Fitting a nanobody to a DapH/DapD/GlmU-related protein

How does a nanobody hold on to a surface that is largely greasy but also carries charges and backbone polar groups? Hydrophobic side chains gain from being covered, while polar groups lose their water on burial and need a partner in return. The site considered here, made of strands and loops, belongs to a DapH/DapD/GlmU-related protein from Erysipelotrichales, and the sequence may be just one domain of it.

Target: MDFLKRAQGLEFAYPIVIEDDVWLGANVIVMPGITIGKGAVIGAGSIVTKNIPPYVVAYGNPCQVQKKLIEDKA

Starting nanobody: QVQLQESGGGLVQAGGSLRLSCAASGRTDSIYITGWFRQAPGKEREFVAAIAHILGPTKYVDSVKGRFTISRDNSKNTVYLEMNSLKPEDTAVYYCGAALSIRRPYKGTGAYAYWGQGTQVTVSS

Structure prediction before any mutation:
């Protein structure tokens, strides 16, 4: 099955979407098909296996949301 | 109430190095992003580099990647810009700014609520 799909050149892209103002630490790996939401901060060395909401701090292997960022400062 | 003071500018020959400092005082715990910008005569202030205070990831304009390094020393409330392999086109007044929110684009001057006075960097050929 997989060989036939490759032989036909019909491999479908699983795009990675990094929205605006995302901050990635060094050596972050993002799996295919993942969206990282606007303004997220991703810690160095993280392995991102699930979509990340906007404006959160996330890190680890697997990458997990650690806290929400707060925009209440004037 | 955040105050910023740049230092470390000067005259250097092409290929040389300088280290700029941005010392912050006041409510420094309110800063989310510190950014470096520069302004050459007759040009608009342009983004150079920024560091997010949470976890320390960085951003650079393409023309300085591999030559400039931004870093932060939280214990001294100071952000540094190490500039290596300087070129005459790096000549400008360098400003540091402090952003209190991550909602505005870090590349835009409008994201930054507080600014230092600027420090001159001159790179001779």

Residues are numbered sequentially along each chain, without an antibody numbering scheme. All structures and binding changes here come from a computer model judging predicted interfaces, and none is measured.

At the start, the binder's Ile33 (CDR1), Ala50, Ala52, Pro57, Lys59 (CDR2) and Tyr106 (CDR3) gather around target Trp23. Binder Ile54 and Leu55 lie against target Val57, and binder Ile102 against target Tyr55 and Leu69. Each trial is compared with the best design so far, called the reference.

Trial 1. What happens when the binder takes Asp29 to Tyr and Ile33 to Val in CDR1, with Ile102 to Asn in CDR3? Prediction: the modelled interaction gets much weaker. Position 29 has no steady contact to lose, but the other changes trim a neighbour of target Trp23 and put a polar amide where isoleucine covers target Tyr55 and Leu69. No reliable pose emerges, and the three effects cannot be separated.

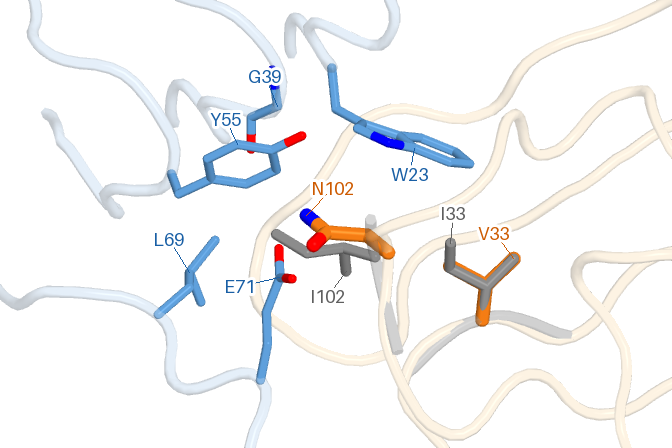
Ile102 to Asn and Ile33 to Val laid onto the reference pose, with old side chains gray, new ones orange, and target residues including Trp23, Tyr55 and Leu69 blue. In every panel, a dashed line is a polar contact in that particular model; some don't hold up in repeat predictions, and the text doesn't count them.

Trial 2. How does the binder fare with Ala50 to Leu and Tyr106 to Ser? Prediction: it binds far worse. Both original residues touch target Trp23, and the tyrosine also meets target Asp21. The model cannot place the variant with confidence. Leucine may crowd the tryptophan, serine may leave it uncovered, or both.

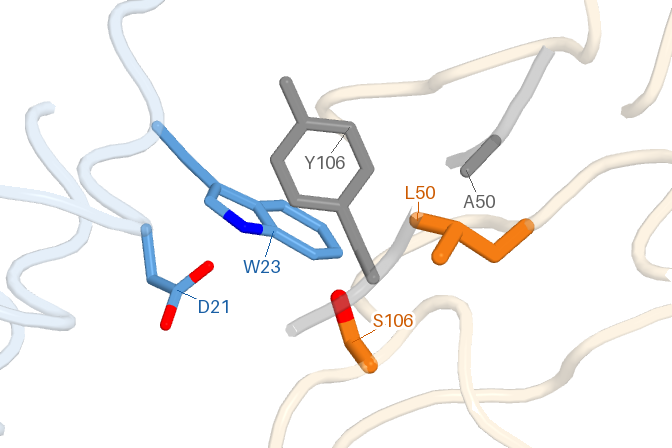
Tyr106 to Ser and Ala50 to Leu, with target Asp21 and Trp23.

Trial 3. What follows from Lys59 to Tyr in CDR2 and Leu100 to Gln in CDR3? Prediction: a large loss of binding. Binder Lys59 lies along target Trp23 and hydrogen-bonds to the backbone of target Val22, while binder Leu100 makes no lasting contact. That makes the lysine the likelier cause, though the pose is uncertain and two things change.

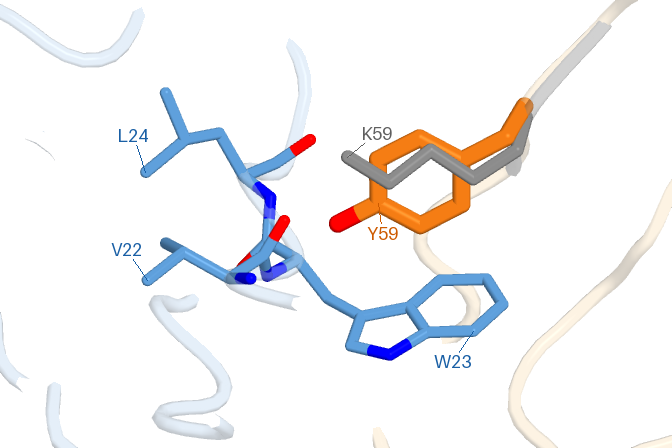
Lys59 to Tyr laid onto the reference pose, with target Val22, Trp23 and Leu24.

Trial 4. And what about the binder's Lys59 to Leu alone? Prediction: the interaction again weakens sharply, with no dependable pose. Leucine keeps hydrocarbon that could cover target Trp23, but its side chain cannot donate a hydrogen bond to target Val22. Lysine probably suits this spot because it offers both a long nonpolar stem and a polar tip.

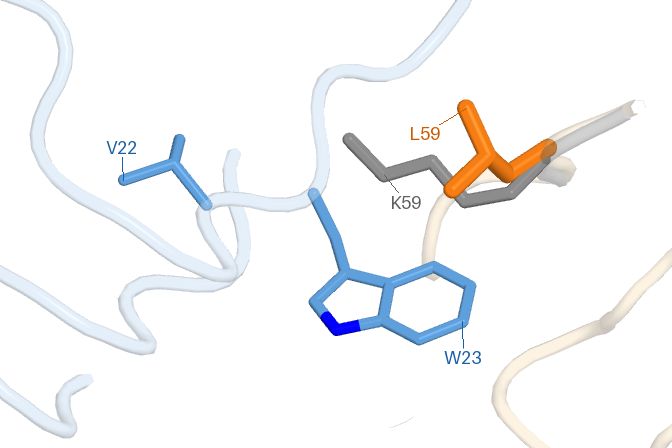
Lys59 to Leu laid onto the reference pose, with target Val22 and Trp23.

Trial 5. How does CDR3 respond to Ser101 to Leu, Ile102 to Phe and Pro105 to Met? Prediction: the design binds much worse. Of these binder residues, only Ile102 is well seated, against target Tyr55 and Leu69; Pro105 just grazes target Asp21. The variant finds no clear placement. Added bulk or the loss of proline's stiffness could disturb the loop.

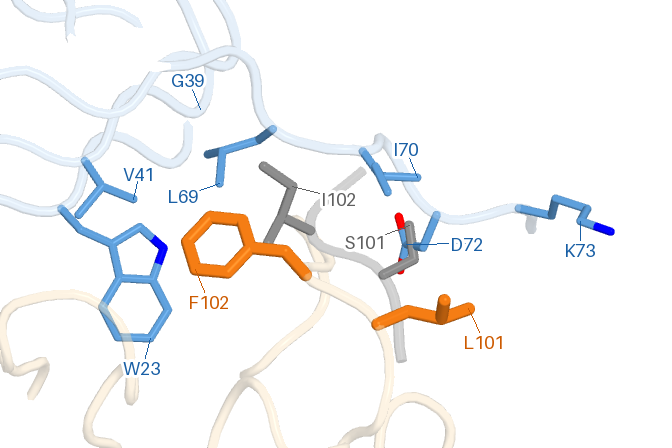
Ile102 to Phe and Ser101 to Leu, with target residues including Val41, Leu69 and Ile70.

Trial 6. What do Ala52 to Leu in CDR2, and Ile102 to Val and Gly108 to Leu in CDR3, do together? Prediction: the modelled interaction gets stronger. Binder Leu52 keeps target Trp23 and reaches target Val41, which binder Leu55 and Pro57 give up. Binder Val102 keeps target Tyr55 and Leu69 and adds Ile70, while position 108 still has no steady contact. Better hydrophobic fit is a plausible reason, though no single change can claim it. All three enter the reference.

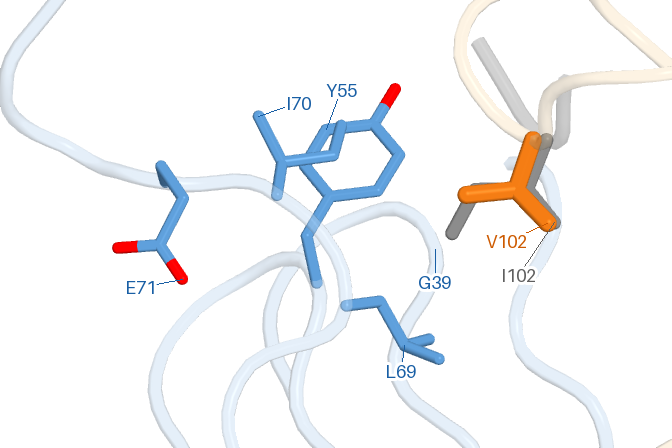
Ile102 to Val, with target residues including Tyr55, Leu69 and Ile70.

Trial 7. What is the effect of Ile51 to Leu in CDR2? Prediction: binding stays about the same. Either isomer only brushes target Trp23, so moving the branch point seems to matter little. The reference keeps isoleucine.

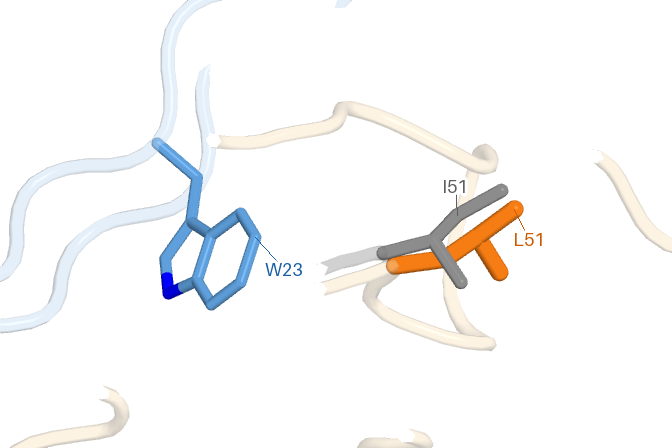
Ile51 to Leu, with target Trp23.

Trial 8. What about the neighbouring change in the binder, Ala50 to Thr? Prediction: it binds worse. Alanine touches target Trp23 only lightly in this reference, and threonine presses against it. More contact need not mean a better fit: the branch may crowd the ring, or the hydroxyl may be buried without a partner.

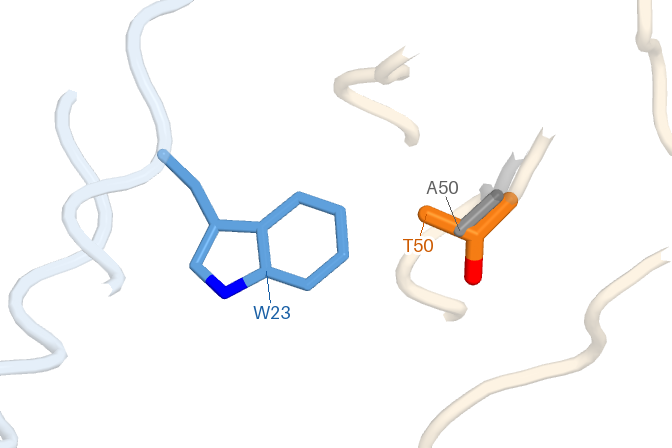
Ala50 to Thr, with target Trp23.

Trial 9. Where do the binder changes Thr58 to Trp and Pro105 to Ile lead? Prediction: to a far weaker interaction, without a trustworthy pose. The threonine skims target Trp23 and the proline skims target Asp21. Such slight contacts do not explain so large a loss, which may instead involve loop shape.

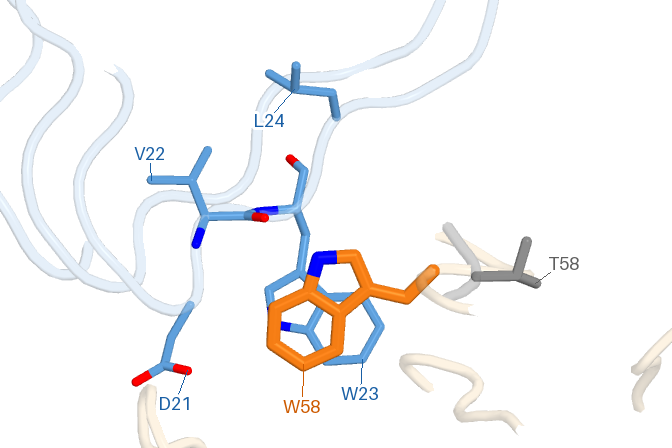
Thr58 to Trp laid onto the reference pose, with target Asp21, Val22, Trp23 and Leu24.

Trial 10. What comes of Gly56 to Asn in CDR2 and Lys107 to Arg in CDR3? Prediction: the design binds better. Neither original residue holds a steady contact, nor does the new asparagine, but the arginine now just reaches target Asp21. Its positive guanidinium group suits a carboxylate, although so light a touch cannot settle which change helps. Both are carried forward.

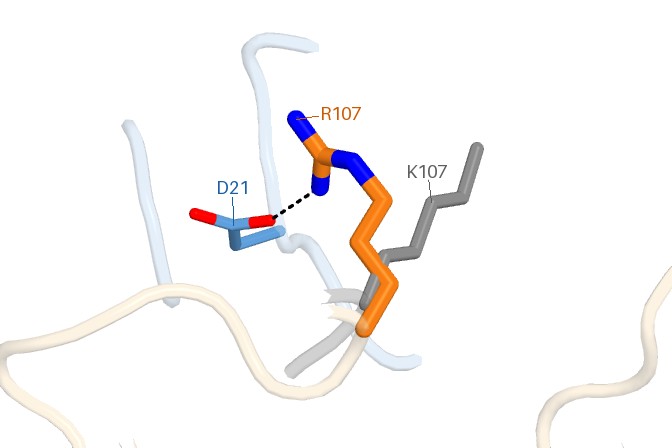
Lys107 to Arg, with target Asp21.

Trial 11. How does the binder do with Leu55 to Tyr and Val102 to Ile? Prediction: binding drops steeply. Binder Leu55 lightly spans target Val41, Gly43, Val57 and Tyr59, whereas the new tyrosine settles on Tyr59 alone. Position 102 meets target Tyr55 and Leu69 either way. The contacts point toward position 55, but this trial also reverses one of the changes adopted in trial 6.

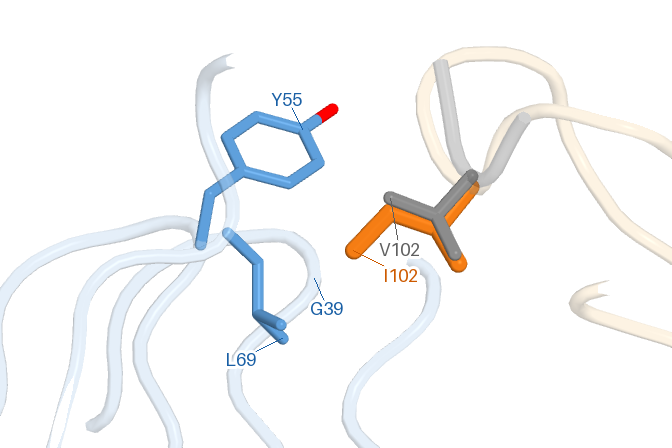
Val102 to Ile, with target Gly39, Tyr55 and Leu69.

Trial 12. What does the binder's Ile33 to Val do by itself? Prediction: the interaction is essentially unchanged, and the reference stands. Valine still rests on target Trp23 despite having one carbon fewer. This suggests that the loss in trial 1 owes more to its other changes, although the background now differs.

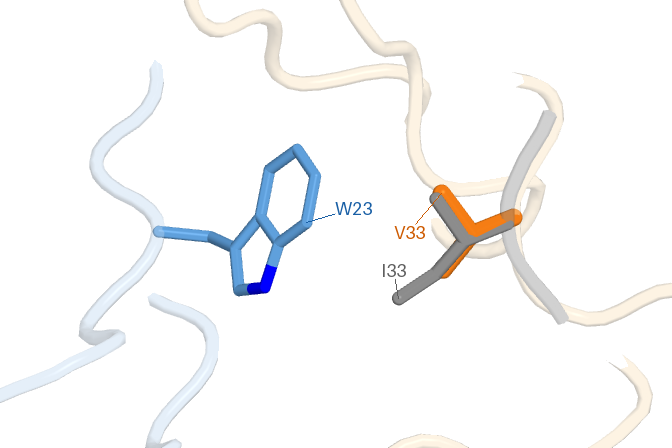
Ile33 to Val, with target Trp23.

Trial 13. What happens with Ser101 to Trp in CDR3? Prediction: the binder does much worse. Serine only grazes target Glu71, while tryptophan lands on target Leu69 and the pose shifts. Binder Leu55 gains target Val57, but binder Val102 loses target Tyr55 and binder Tyr106 loses target Trp23. The large ring appears to win its contact at the expense of established ones.

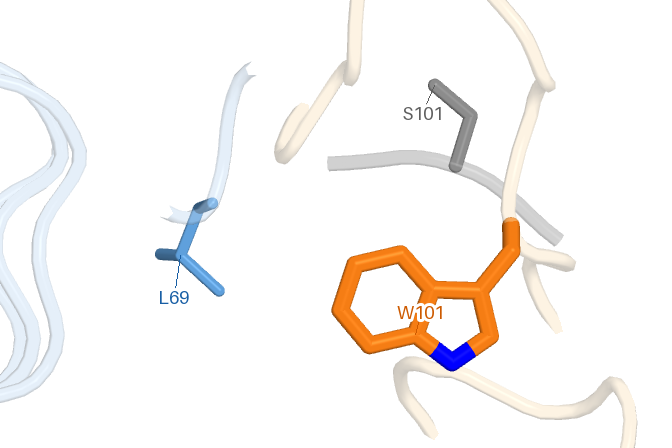
Ser101 to Trp, with the old binder laid onto the new pose and target Leu69 shown.

Trial 14. And if the binder takes Tyr32 to Lys in CDR1 with Ser101 to Asn? Prediction: no appreciable difference in binding. The tyrosine's hydrogen bond to the backbone of target Ile70 disappears, as does the serine's faint contact with target Glu71, and neither replacement finds a steady partner. That bond seems dispensable here, perhaps because water can stand in. Neither change is kept.

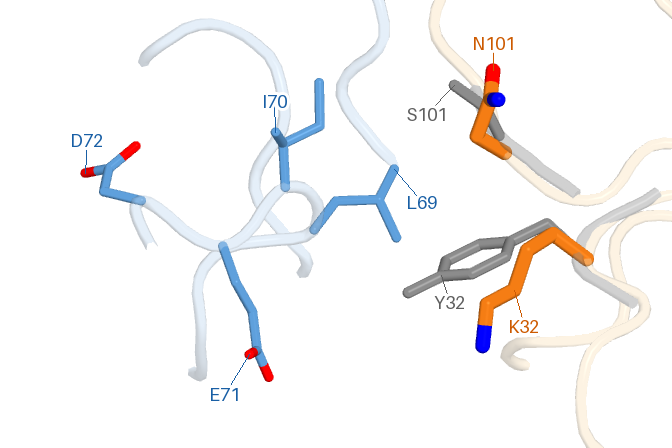
Tyr32 to Lys and Ser101 to Asn, with target Leu69, Ile70, Glu71 and Asp72.

Trial 15. How do the binder changes Ala50 to Leu, Pro57 to Phe and Tyr106 to Phe play out? Prediction: the modelled interaction gets far weaker, and the pose is unresolved. All three positions border target Trp23; two grow and one loses a hydroxyl. Crowding would fit trials 2 and 8, where position 50 also grows, but the other changes may contribute.

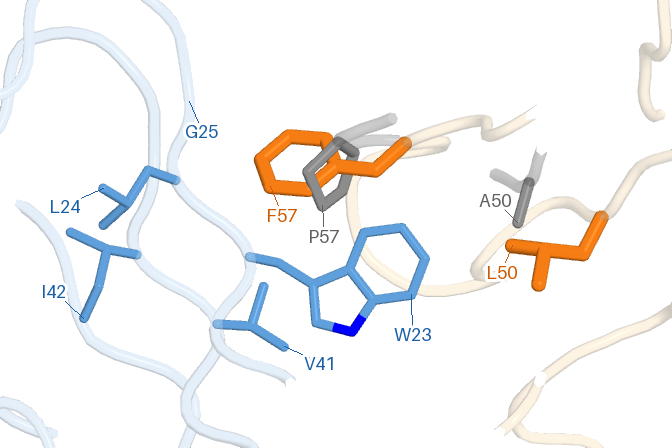
Pro57 to Phe and Ala50 to Leu, with target residues including Trp23, Gly25 and Val41.

Trial 16. What does Pro105 to Arg do in CDR3? Prediction: it weakens binding greatly. The proline sits near target Asp21, so one might expect a salt bridge, yet the arginine lies against target Ile70 in a shifted pose. Binder Val102 comes off target Tyr55, and binder Tyr106 off target Trp23. Proline may hold this loop in shape, which would also fit trials 5 and 9.

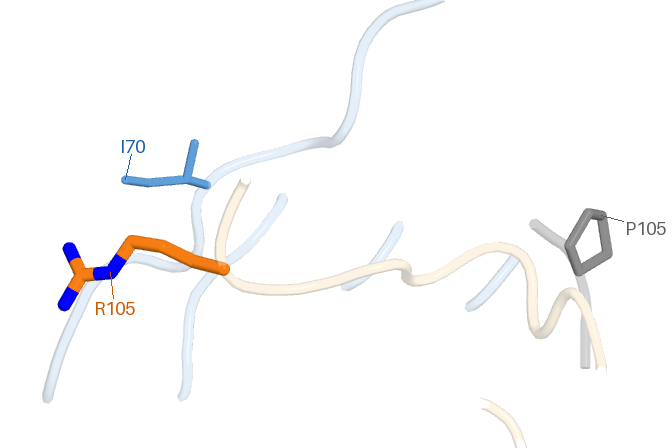
Pro105 to Arg, with the old binder laid onto the new pose and target Ile70 shown.

Trial 17. What is the result of the binder's Leu55 to Gln with Ser101 to His? Prediction: considerably worse binding. Glutamine meets target Gly43 and Tyr59 but gives up leucine's light contacts with target Val41 and Val57, and histidine finds no steady partner. An amide may be a poor match for this nonpolar patch, though the ring at position 101 could share the blame.

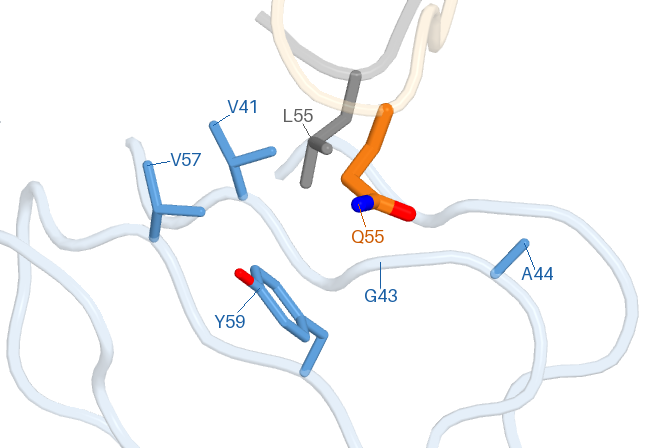
Leu55 to Gln, with target residues including Val41, Gly43, Val57 and Tyr59.

Trial 18. How does Leu52 to Phe in CDR2 turn out? Prediction: the interaction gets stronger. Phenylalanine keeps target Trp23 and Val41 and extends to target Leu69. Around it, binder Ala50 closes on target Trp23, binder Pro57 regains target Val41, and binder Tyr106 regains target Asp21. The flat ring seems to fill available hydrophobic space while helping its neighbours settle. This becomes the reference.

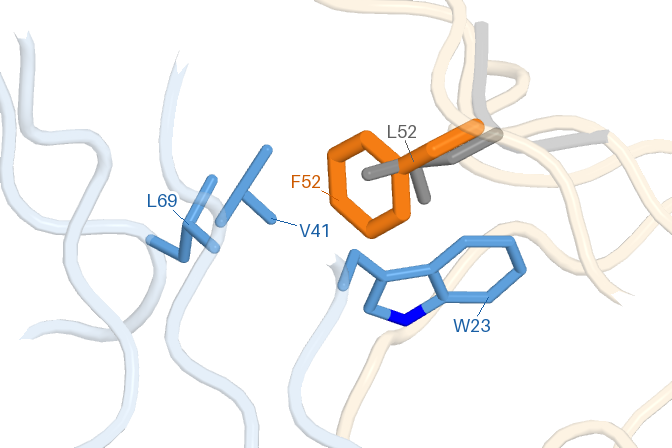
Leu52 to Phe, with target Trp23, Val41 and Leu69.

Trial 19. What do the binder changes Tyr32 to Gln and Ile51 to Tyr bring? Prediction: the design binds far worse, and the model settles on no convincing pose. Binder Tyr32 now rests on target Leu69, so it may matter more than in trial 14. Binder Ile51 hardly meets target Trp23, but a ring there could distort CDR2. Either could be responsible.

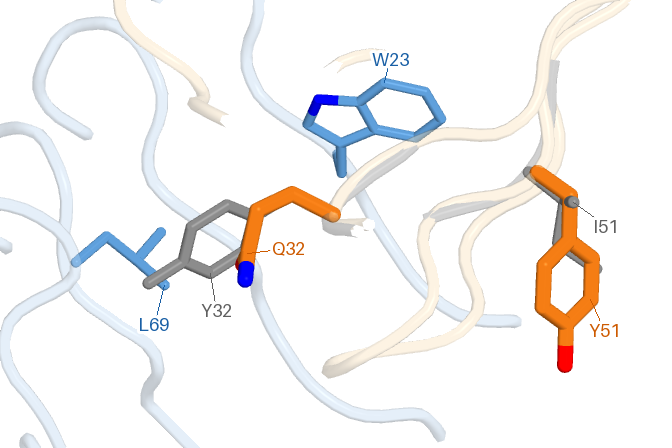
Tyr32 to Gln and Ile51 to Tyr laid onto the reference pose, with target Trp23 and Leu69.

The best design overall comes from trial 18. It has a confidently modelled interface and is predicted to bind far better than the start, from which it differs by Ala52 to Phe, Gly56 to Asn, Ile102 to Val, Lys107 to Arg and Gly108 to Leu.

Final nanobody: QVQLQESGGGLVQAGGSLRLSCAASGRTDSIYITGWFRQAPGKEREFVAAIFHILNPTKYVDSVKGRFTISRDNSKNTVYLEMNSLKPEDTAVYYCGAALSVRRPYRLTGAYAYWGQGTQVTVSS

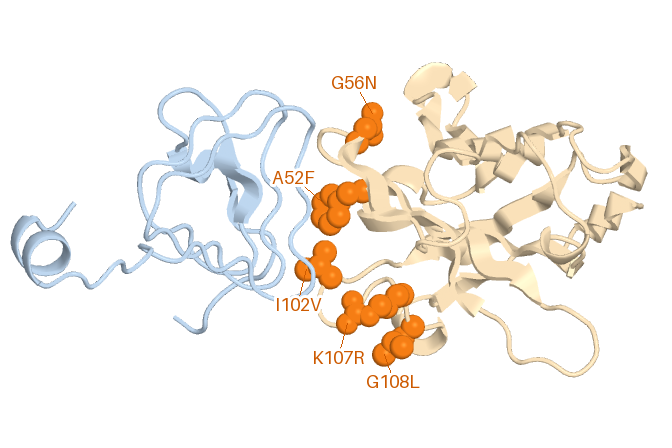
The whole final complex, with the target pale blue, the binder pale orange, and side chains that differ from the start as orange spheres.

So what does this target want from a binder? The predictions favor a close enclosure of target Trp23: a small alanine at binder position 50, isoleucine or valine at 33, and an aromatic ring at 52 that also reaches target Val41 and Leu69. Binder Pro57 and Tyr106 complete the enclosure, though neither is tested alone, along with Lys59, which also hydrogen-bonds to the backbone of target Val22.

Around that core, the favored design lays nonpolar surface on the target, with binder Ile54 on target Val57, binder Leu55 on target Tyr59, binder Val102 on target Tyr55 and Ile70, and binder Tyr32 on target Leu69. Binder Arg103 also leans on target Ile70, and binder Arg107 forms a salt bridge with target Asp21.

The predictions argue against enlarging binder position 50, giving up Lys59 or Pro105, or putting a bulky ring at 101, and more tentatively against replacing Leu55. They favor added bulk where it preserves the contacts around target Trp23, and disfavor new contacts that pull the binder out of its pose.